# Fitting a helical minibinder to a histidine phosphatase

A surface that mixes charged and oily groups is awkward to bind. Covering its hydrophobic side chains can pay well, but it also strips water from the charges beside them, which then need new partners. The site here, on a histidine phosphatase family protein from Aphanomyces, posed that problem, with arginines and glutamates lying among aliphatic and aromatic residues.

The target sequence, possibly one domain of the protein: MVEVWLIRHGVTAWNVDRRWQGHSDIPLNKEGRQQAANVAAHMLRVHATTPFDVLLSRCIVMNDLSRARGTAESVGKMLSLPVELDARFREEHYGLLEGHTTDEIMNCPILAAVHQARSEGPLAPNDPGESRQEGLDRAALALQFIAETFRHAKRIAVFTHGGFILNCFRHLGGYPAAYPVVKENKCPKIANTSISILKVESANDSHVWTAEQWGSTPHRQSRE

The starting design, a minibinder of 64 residues in three helices: MFEKEKKELIKLTIEKSKERGLSEKSMRKLVKFYLKRFNKAKNKEEAEDLIILVEQEFLEMENS

Co-folded model of the target and the binder:
Amino acid sequence: MVEVWLIRHGVTAWNVDRRWQGHSDIPLNKEGRQQAANVAAHMLRVHATTPFDVLLSRCIVMNDLSRARGTAESVGKMLSLPVELDARFREEHYGLLEGHTTDEIMNCPILAAVHQARSEGPLAPNDPGESRQEGLDRAALALQFIAETFRHAKRIAVFTHGGFILNCFRHLGGYPAAYPVVKENKCPKIANTSISILKVESANDSHVWTAEQWGSTPHRQSRE
Amino acid sequence: MFEKEKKELIKLTIEKSKERGLSEKSMRKLVKFYLKRFNKAKNKEEAEDLIILVEQEFLEMENS
């Protein structure tokens, strides 16, 4: 059984400006760098008590976008673990929508059509992005990759993005059956540097995933 | 069909739009967009997935 931590990157300037980031490489801002340090301190305390396995030095996985890499590098420095880069864990590619606010998108007929095509497919030939279904499929393949590649690890951390984490949630069928579907928060809030914890049990080619928590922020305290 | 989920989708879209300070014009367009997708849902799972989609799209604005 492998415990998989999914950690959303710290805050960037485009989080503040409400612009769609996707594959655009926007670095952490000052607040985001502080959030990265705080999650690193939390993970060091966890590592000291119930450690990431010695093999976990190869199991800290991040995508190659600087906002996720910067978050992971703060943790890697504190835990003295190397950081592996993997594009499977990138945010959704918003293509022609990147850099725009939702007001700009919804009030421009061309961008609104791009937004619609992303949800319904197929994308326009000149849109380098991925559809919502392609993003969901990639998240599913990334989970398969984790289960197969790190079958013998005990705990790994993946520094990634909110859209990717929500695609994992959608792929795994949402909240546990005991959680009321009719609640207003049918989807967990995936705040910057939040921690989602999954577990996978593998037998041959069969992988059974369970979610222990989504979007926890024990290191940030309530923002009362 | 799925009227409970439809009301939830509309309510969630309005609440999230207001939290993010979106213009009323954009909010109305988003409600219309999600309702168009919702009316194509073939089962409860697809209808519920659209509620998750609303959350995901507001996360993409990257403002808490």

All structures and binding outcomes described here were predicted by computer, not measured. Each variant was made from the running best, initially the starting design, and its changes were carried forward only if it took over that role.

## The middle of helix 3

The first variant put asparagine in place of Lys11, lysine in place of Glu55 and serine in place of Gln56. Together they were predicted to impair binding. Binder position 11 had no steady contact either way, and position 55 still rested against the target's Cys187. Gln56, however, had hydrogen-bonded to the target's Glu92, Asn167, Arg170 and Gly163 backbone, whereas serine only grazed target Arg132. The shorter reach was a plausible cause, although the changes were not separated.

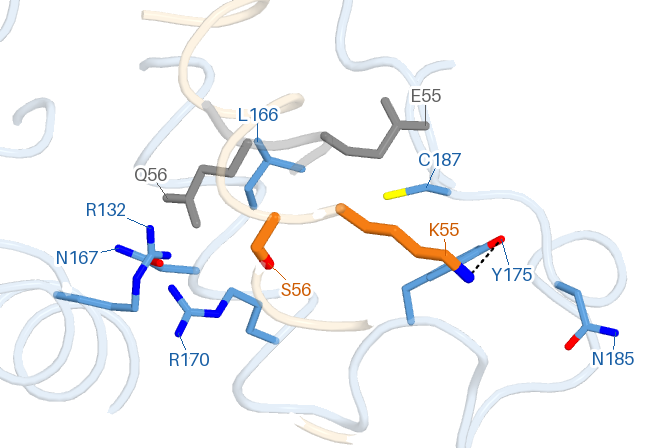
Serine in place of Gln56 and lysine in place of Glu55 near target Arg132, Arg170 and Cys187, with old side chains gray, new ones orange and target residues blue. Each close-up shows one of several predicted models, with close polar atoms joined by dashes; the text follows the consensus of the predictions, so the two can differ.

Threonine in place of Gln56, valine in place of Glu57 and isoleucine in place of Met61 were strongly disfavored by the calculation. No reliable bound arrangement emerged, so there were no new contacts to read. The changes removed Gln56's amide and the charge that had paired Glu57 with the target's Arg118 and Arg132. All three replacements also branch next to the backbone, which may have strained the helix.

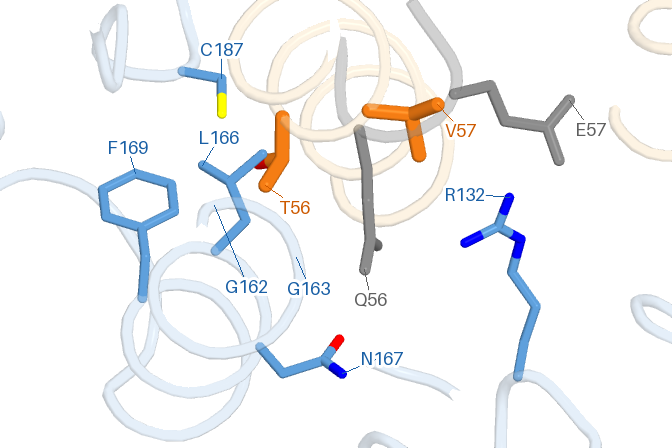
Threonine in place of Gln56 and valine in place of Glu57, laid onto the earlier pose near target Arg132, Leu166 and Asn167.

## Helix 1 and the tip of helix 3

Aspartate in place of Glu8 left predicted binding about the same and was not kept. The shorter acid lost helix 1's salt bridge to the target's Lys186, suggesting that this pair had contributed little.

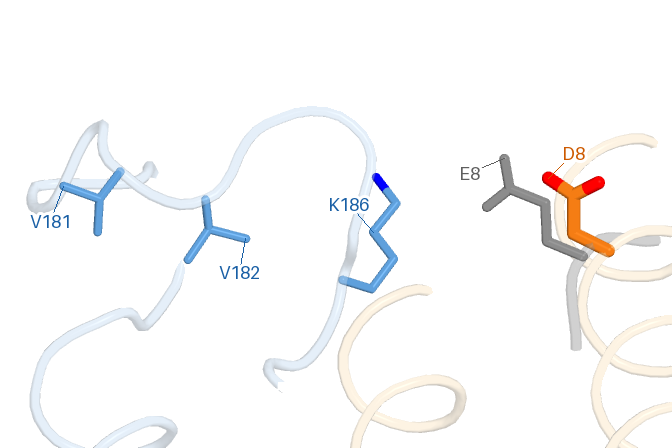
Aspartate in place of Glu8, with target Val181, Val182 and Lys186.

Tyrosine in place of Asn63 was predicted to boost binding, and this variant became the running best. Asparagine had leaned on the target's Arg18. With the binder repositioned, tyrosine lay against the target's Arg8, Gly162, Leu166 and Ile190 and hydrogen-bonded to the Ile190 backbone. A broad ring with a polar tip probably suited this mix of nonpolar surface and exposed backbone. Next door, the binder's Ser64 gained contact with target Trp20 and Tyr94.

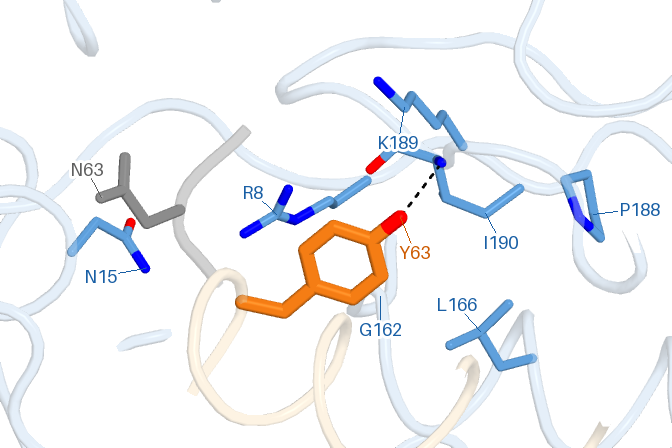
Tyrosine in place of Asn63 near target Arg8, Gly162, Leu166 and Ile190, with the old binder laid onto the new pose.

## Charged side chains on helices 2 and 3

With alanine in place of Arg37, binding was predicted to diminish. The arginine had reached from helix 2 to hydrogen-bond with the target's Ser119 and lie against its Glu120. Alanine made no lasting contact, the binder shifted, and its Tyr63 lost touch with target Gly162 and Leu166. Arg37 may therefore have helped seat the whole binder.

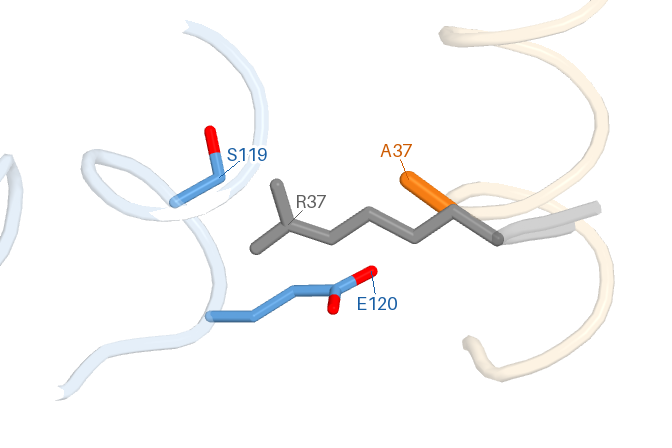
Alanine in place of Arg37, with target Ser119 and Glu120.

Glycine in place of Glu55 was favored by the calculation and joined Tyr63 in the running best. The glutamate had touched the target's Lys186 and Cys187 and hydrogen-bonded to their backbone, while glycine had no steady partner. The contacts did not explain the gain, and glycine usually makes a helix less stable.

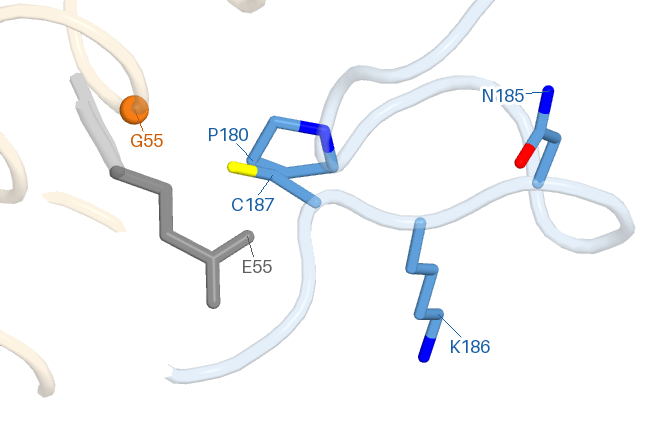
Glycine in place of Glu55, with target Asn185, Lys186 and Cys187.

Arginine in place of Lys40 made no appreciable difference to predicted binding, so lysine stayed. Arginine formed a salt bridge with the target's Glu120 where lysine had no stable contact. Such a pair may only just repay the cost of shedding water and immobilizing a long side chain.

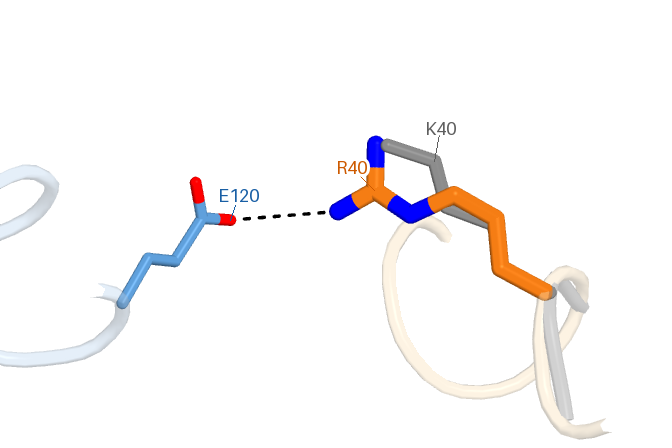
Arginine in place of Lys40, with target Glu120.

Aspartate in place of Glu60 was predicted to impair binding. Both acids paired with the target's Arg118 and Arg132 and sat near the like charge of its Glu92. Aspartate even added contacts with target Trp20 and Tyr94. But the binder moved, and its Glu57 stopped packing against target Ser119, so satisfying the shorter acid may have compromised the fit elsewhere.

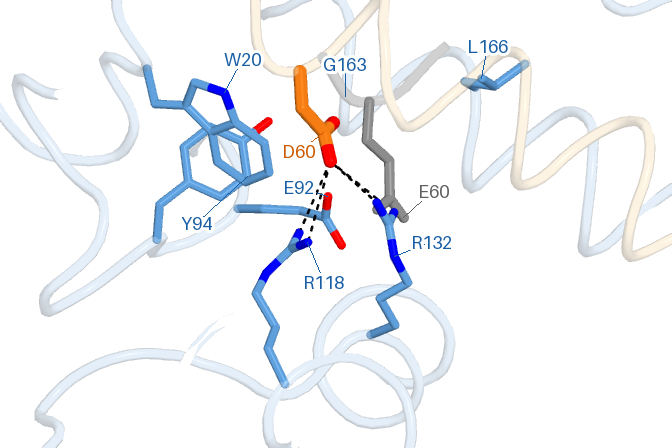
Aspartate in place of Glu60, with target Glu92, Tyr94, Arg118 and Arg132.

## Nonpolar contacts and the last turns of helix 3

The next variant combined histidine in place of Phe33, tyrosine in place of Ile51 and alanine in place of Leu59. The calculation disfavored it. Phe33 had covered the target's His115, Gln116, Ser119 and Glu120, whereas histidine touched Gln116 and hydrogen-bonded to Ser119. Alanine surrendered most of Leu59's contact with target Leu166 and Cys187. Tyrosine reached target Tyr179 and Lys183, but the packing lost at the other positions may have outweighed that.

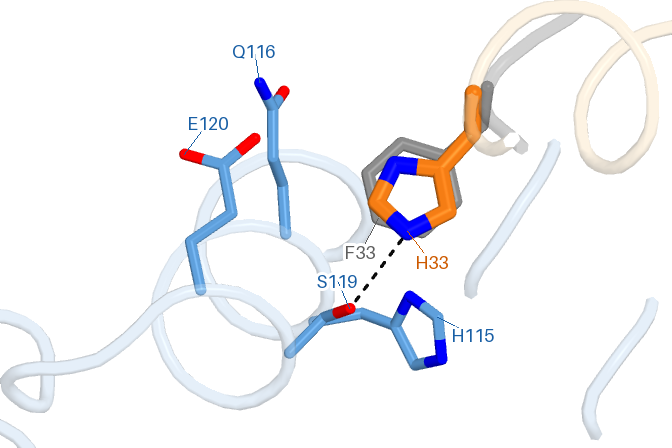
Histidine in place of Phe33, with target His115, Gln116, Ser119 and Glu120.

Phenylalanine in place of Leu59, aspartate in place of Glu60 and isoleucine in place of Tyr63 were predicted to diminish binding sharply. In a shifted arrangement, phenylalanine took over the target's Gly162, Leu166 and Ile190, and isoleucine ended up against target Asn15. Aspartate lacked Glu60's salt bridges and lay near another acid, the target's Glu91. Refilling the tyrosine's patch with another ring was apparently not enough.

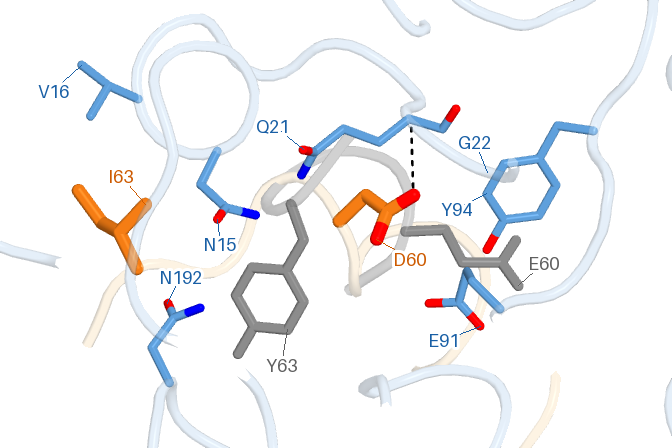
Aspartate in place of Glu60 and isoleucine in place of Tyr63 near target Asn15, Glu91 and Tyr94, with the old binder laid onto the new pose.

Leucine in place of Ile52, leucine in place of Met61 and aspartate in place of Tyr63 together were predicted to impair binding. Aspartate held none of the tyrosine's contacts, as might be expected of a small acid offered a largely nonpolar patch. As the binder moved, position 61 left the target's Trp20 and Thr102 for its Arg18, and position 52 traded target Tyr179 for Phe169, Arg170 and Cys187.

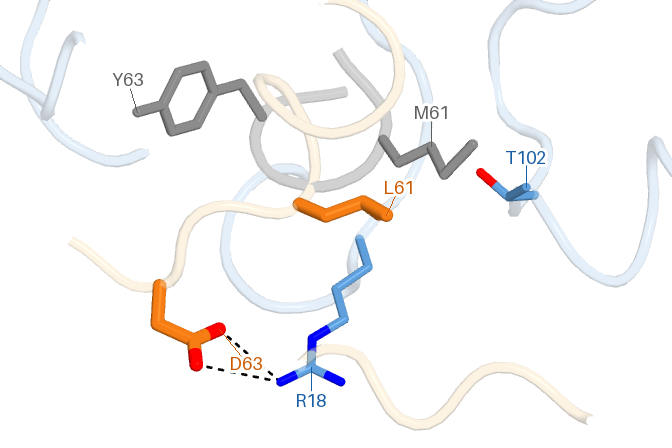
Aspartate in place of Tyr63 and leucine in place of Met61 near target Arg18 and Thr102, with the old binder laid onto the new pose.

Leucine in place of Met61, this time alone, was heavily disfavored by the calculation. Again the side chain left target Trp20 and Thr102 for Arg18, and helix 2 lost contacts with target Asp103 and Asn107. Methionine's flexible, unbranched chain probably fitted where a branched one could not. This change fared worse alone than in the preceding combination, a reminder that effects need not add up when a binder can move.

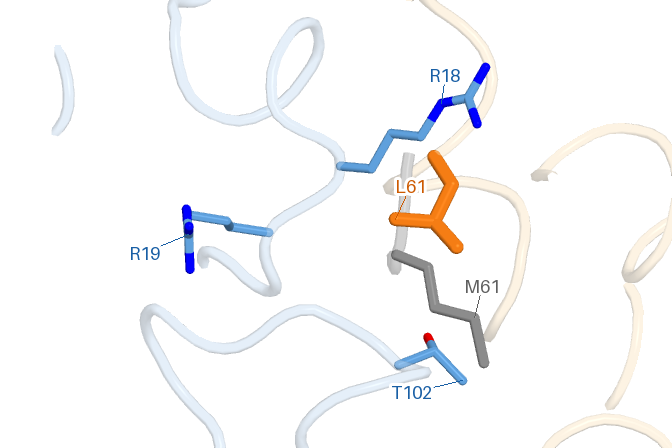
Leucine in place of Met61 near target Arg18, Arg19 and Thr102, with the old binder laid onto the new pose.

With valine in place of Leu30, isoleucine in place of Glu57 and methionine in place of Tyr63, binding was predicted to diminish greatly. The binder could not be placed with confidence. Leu30 had rested on the target's Met106, Glu57 had paired with its Arg132, and Tyr63 had covered the patch around its Ile190. Disturbing any of these could have contributed.

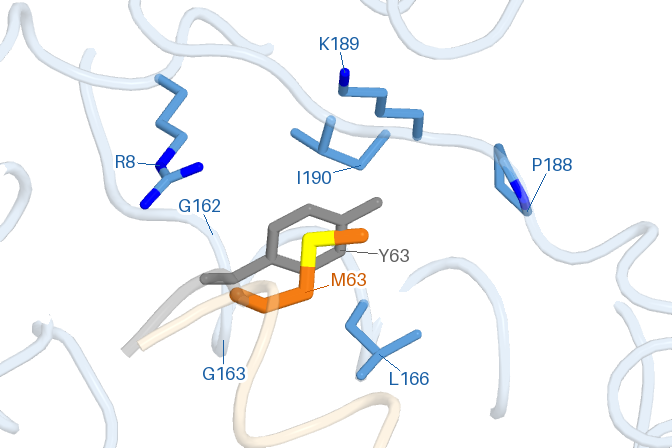
Methionine in place of Tyr63, with target Arg8, Gly162, Leu166 and Ile190.

## Around the target's arginines

Glutamate in place of Leu53 was disfavored by the calculation. Leucine had only brushed the target's Ser119 and Arg132, while glutamate formed salt bridges with its Arg132 and Arg170. The binder shifted, however, and its Phe33, Arg37 and Ile52 each lost a contact. The new charge pairs seemingly came at the expense of the wider fit.

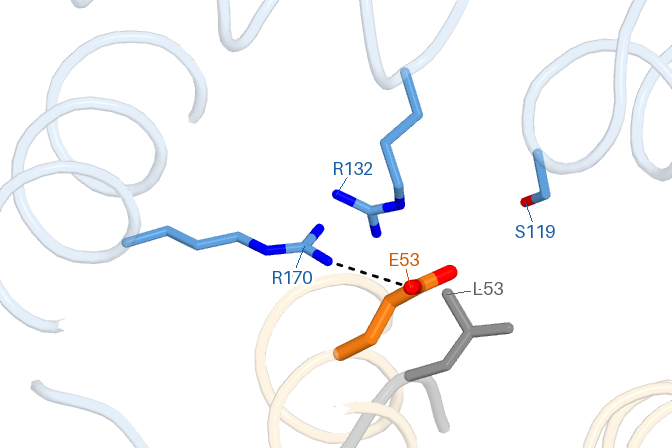
Glutamate in place of Leu53, with target Ser119, Arg132 and Arg170.

Proline in place of Glu48, aspartate in place of Gln56 and methionine in place of Glu60 were predicted to impair binding. Position 48 had little contact to lose. Gln56 by now only rested against the target's Arg170, and aspartate paired with both that residue and target Arg132. Methionine touched target Glu92, Gly163 and Leu166 but could not replace Glu60's salt bridges, possibly leaving target Arg118 without a partner.

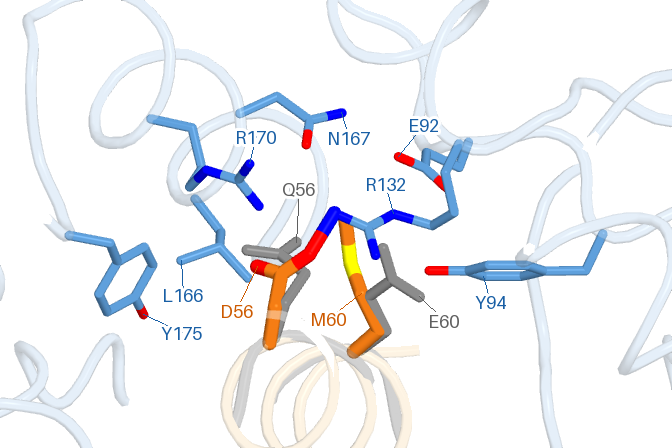
Methionine in place of Glu60 and aspartate in place of Gln56, with target Glu92, Arg132, Leu166 and Arg170.

Histidine in place of Glu62 was predicted to diminish binding. Glutamate had skimmed the target's Arg8, and histidine did little more with its Asn15 and Asn192. These faint contacts offered no clear explanation, although the binder shifted and its Arg37 lost a hydrogen bond to target Ser119.

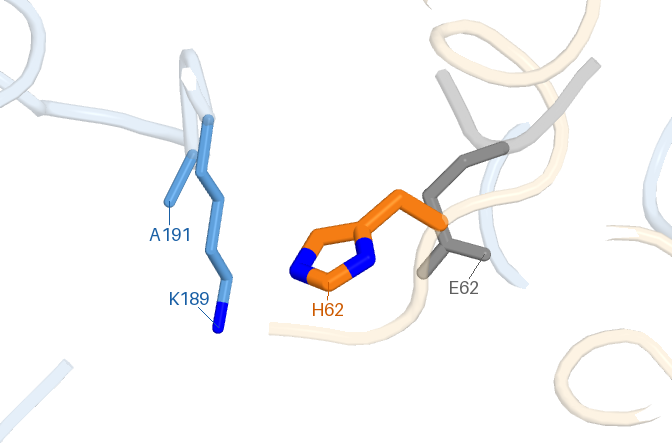
Histidine in place of Glu62 near target Lys189 and Ala191, with the old binder laid onto the new pose.

Isoleucine in place of Ser23, methionine in place of Phe33 and phenylalanine in place of Gln56 were predicted to improve binding, and all three entered the running best. Isoleucine kept a backbone hydrogen bond to the target's Asp103 and replaced serine's side-chain bond with packing. Methionine retained contact with target His115 and Gln116. Phenylalanine spread across target Arg132, Leu166 and Arg170, where glutamine had touched only the last. Aromatic rings sit well against both arginine and leucine, which may have helped, but no variant isolated that change.

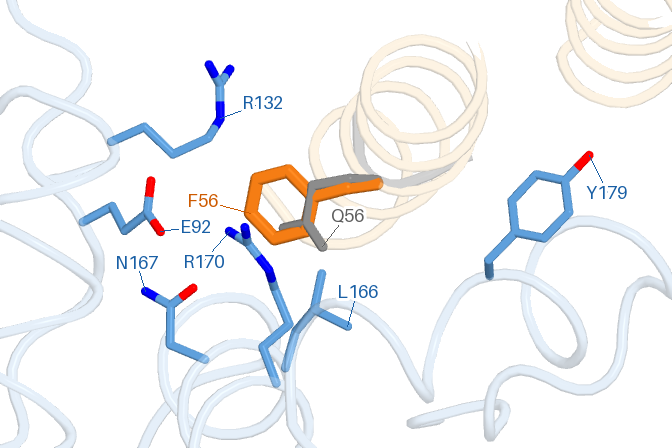
Phenylalanine in place of Gln56, with target Arg132, Leu166 and Arg170.

## The middle of helix 2

Phenylalanine in place of Leu30 left predicted binding essentially unchanged, and leucine was retained. The ring kept contact with the target's Met106 and also reached its Thr102 and His115. Meanwhile, the binder's Met33 lost His115 and its Ser26 stopped packing against target Asp103, so gains and losses may have cancelled.

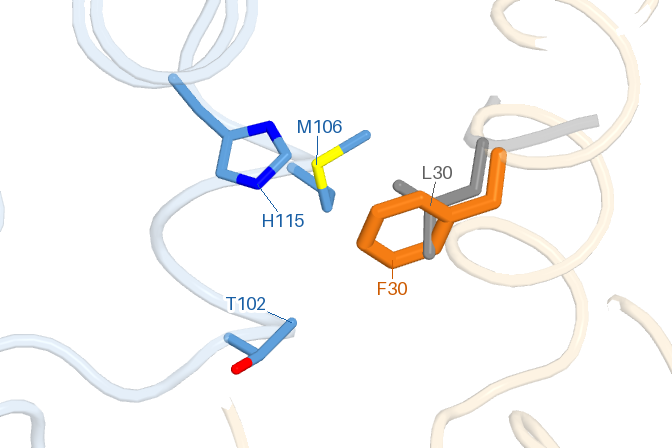
Phenylalanine in place of Leu30, with target Thr102, Met106 and His115.

## The interface as a whole

The best design carried Ile23, Met33, Gly55, Phe56 and Tyr63, and was predicted to bind far better than the starting design, with a confidently modelled interface.

Its sequence: MFEKEKKELIKLTIEKSKERGLIEKSMRKLVKMYLKRFNKAKNKEEAEDLIILVGFEFLEMEYS

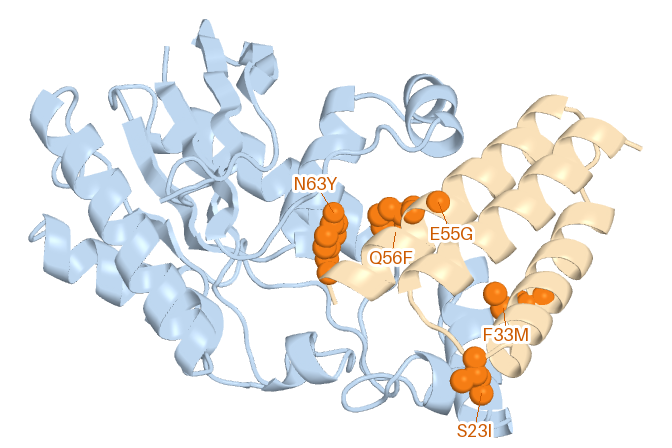
The final complex, with the target pale blue, the binder pale orange and the side chains that differ from the start shown as orange spheres.

The predictions favored a binder whose third helix carried both rings and acids. Position 63 was best served by tyrosine, against the target's Arg8, Gly162, Leu166 and Ile190, and position 61 by methionine, against target Trp20 and Thr102. Glutamate at 60 paired with target Arg118 and Arg132, and glycine was preferred to glutamate at 55 for reasons that remained unclear. Combined changes gave less direct support for phenylalanine at 56, glutamate at 57 beside target Arg132, and leucine at 59 on target Leu166 and Cys187.

On helix 2, the predictions favored keeping Arg37's long polar reach to target Ser119, with sizeable nonpolar side chains at 30 and 33 facing target Met106, His115 and Gln116.

They argued against a branched side chain at 61, a shorter acid at 60, alanine at 37, an acid at 53 and histidine at 62. Every combination that removed Glu57 or Tyr63 was also disfavored. Despite the target's many charges, no variant that added a salt bridge improved predicted binding. The favored design kept its central charge pairs and laid aromatic rings on the mixed surface beside them.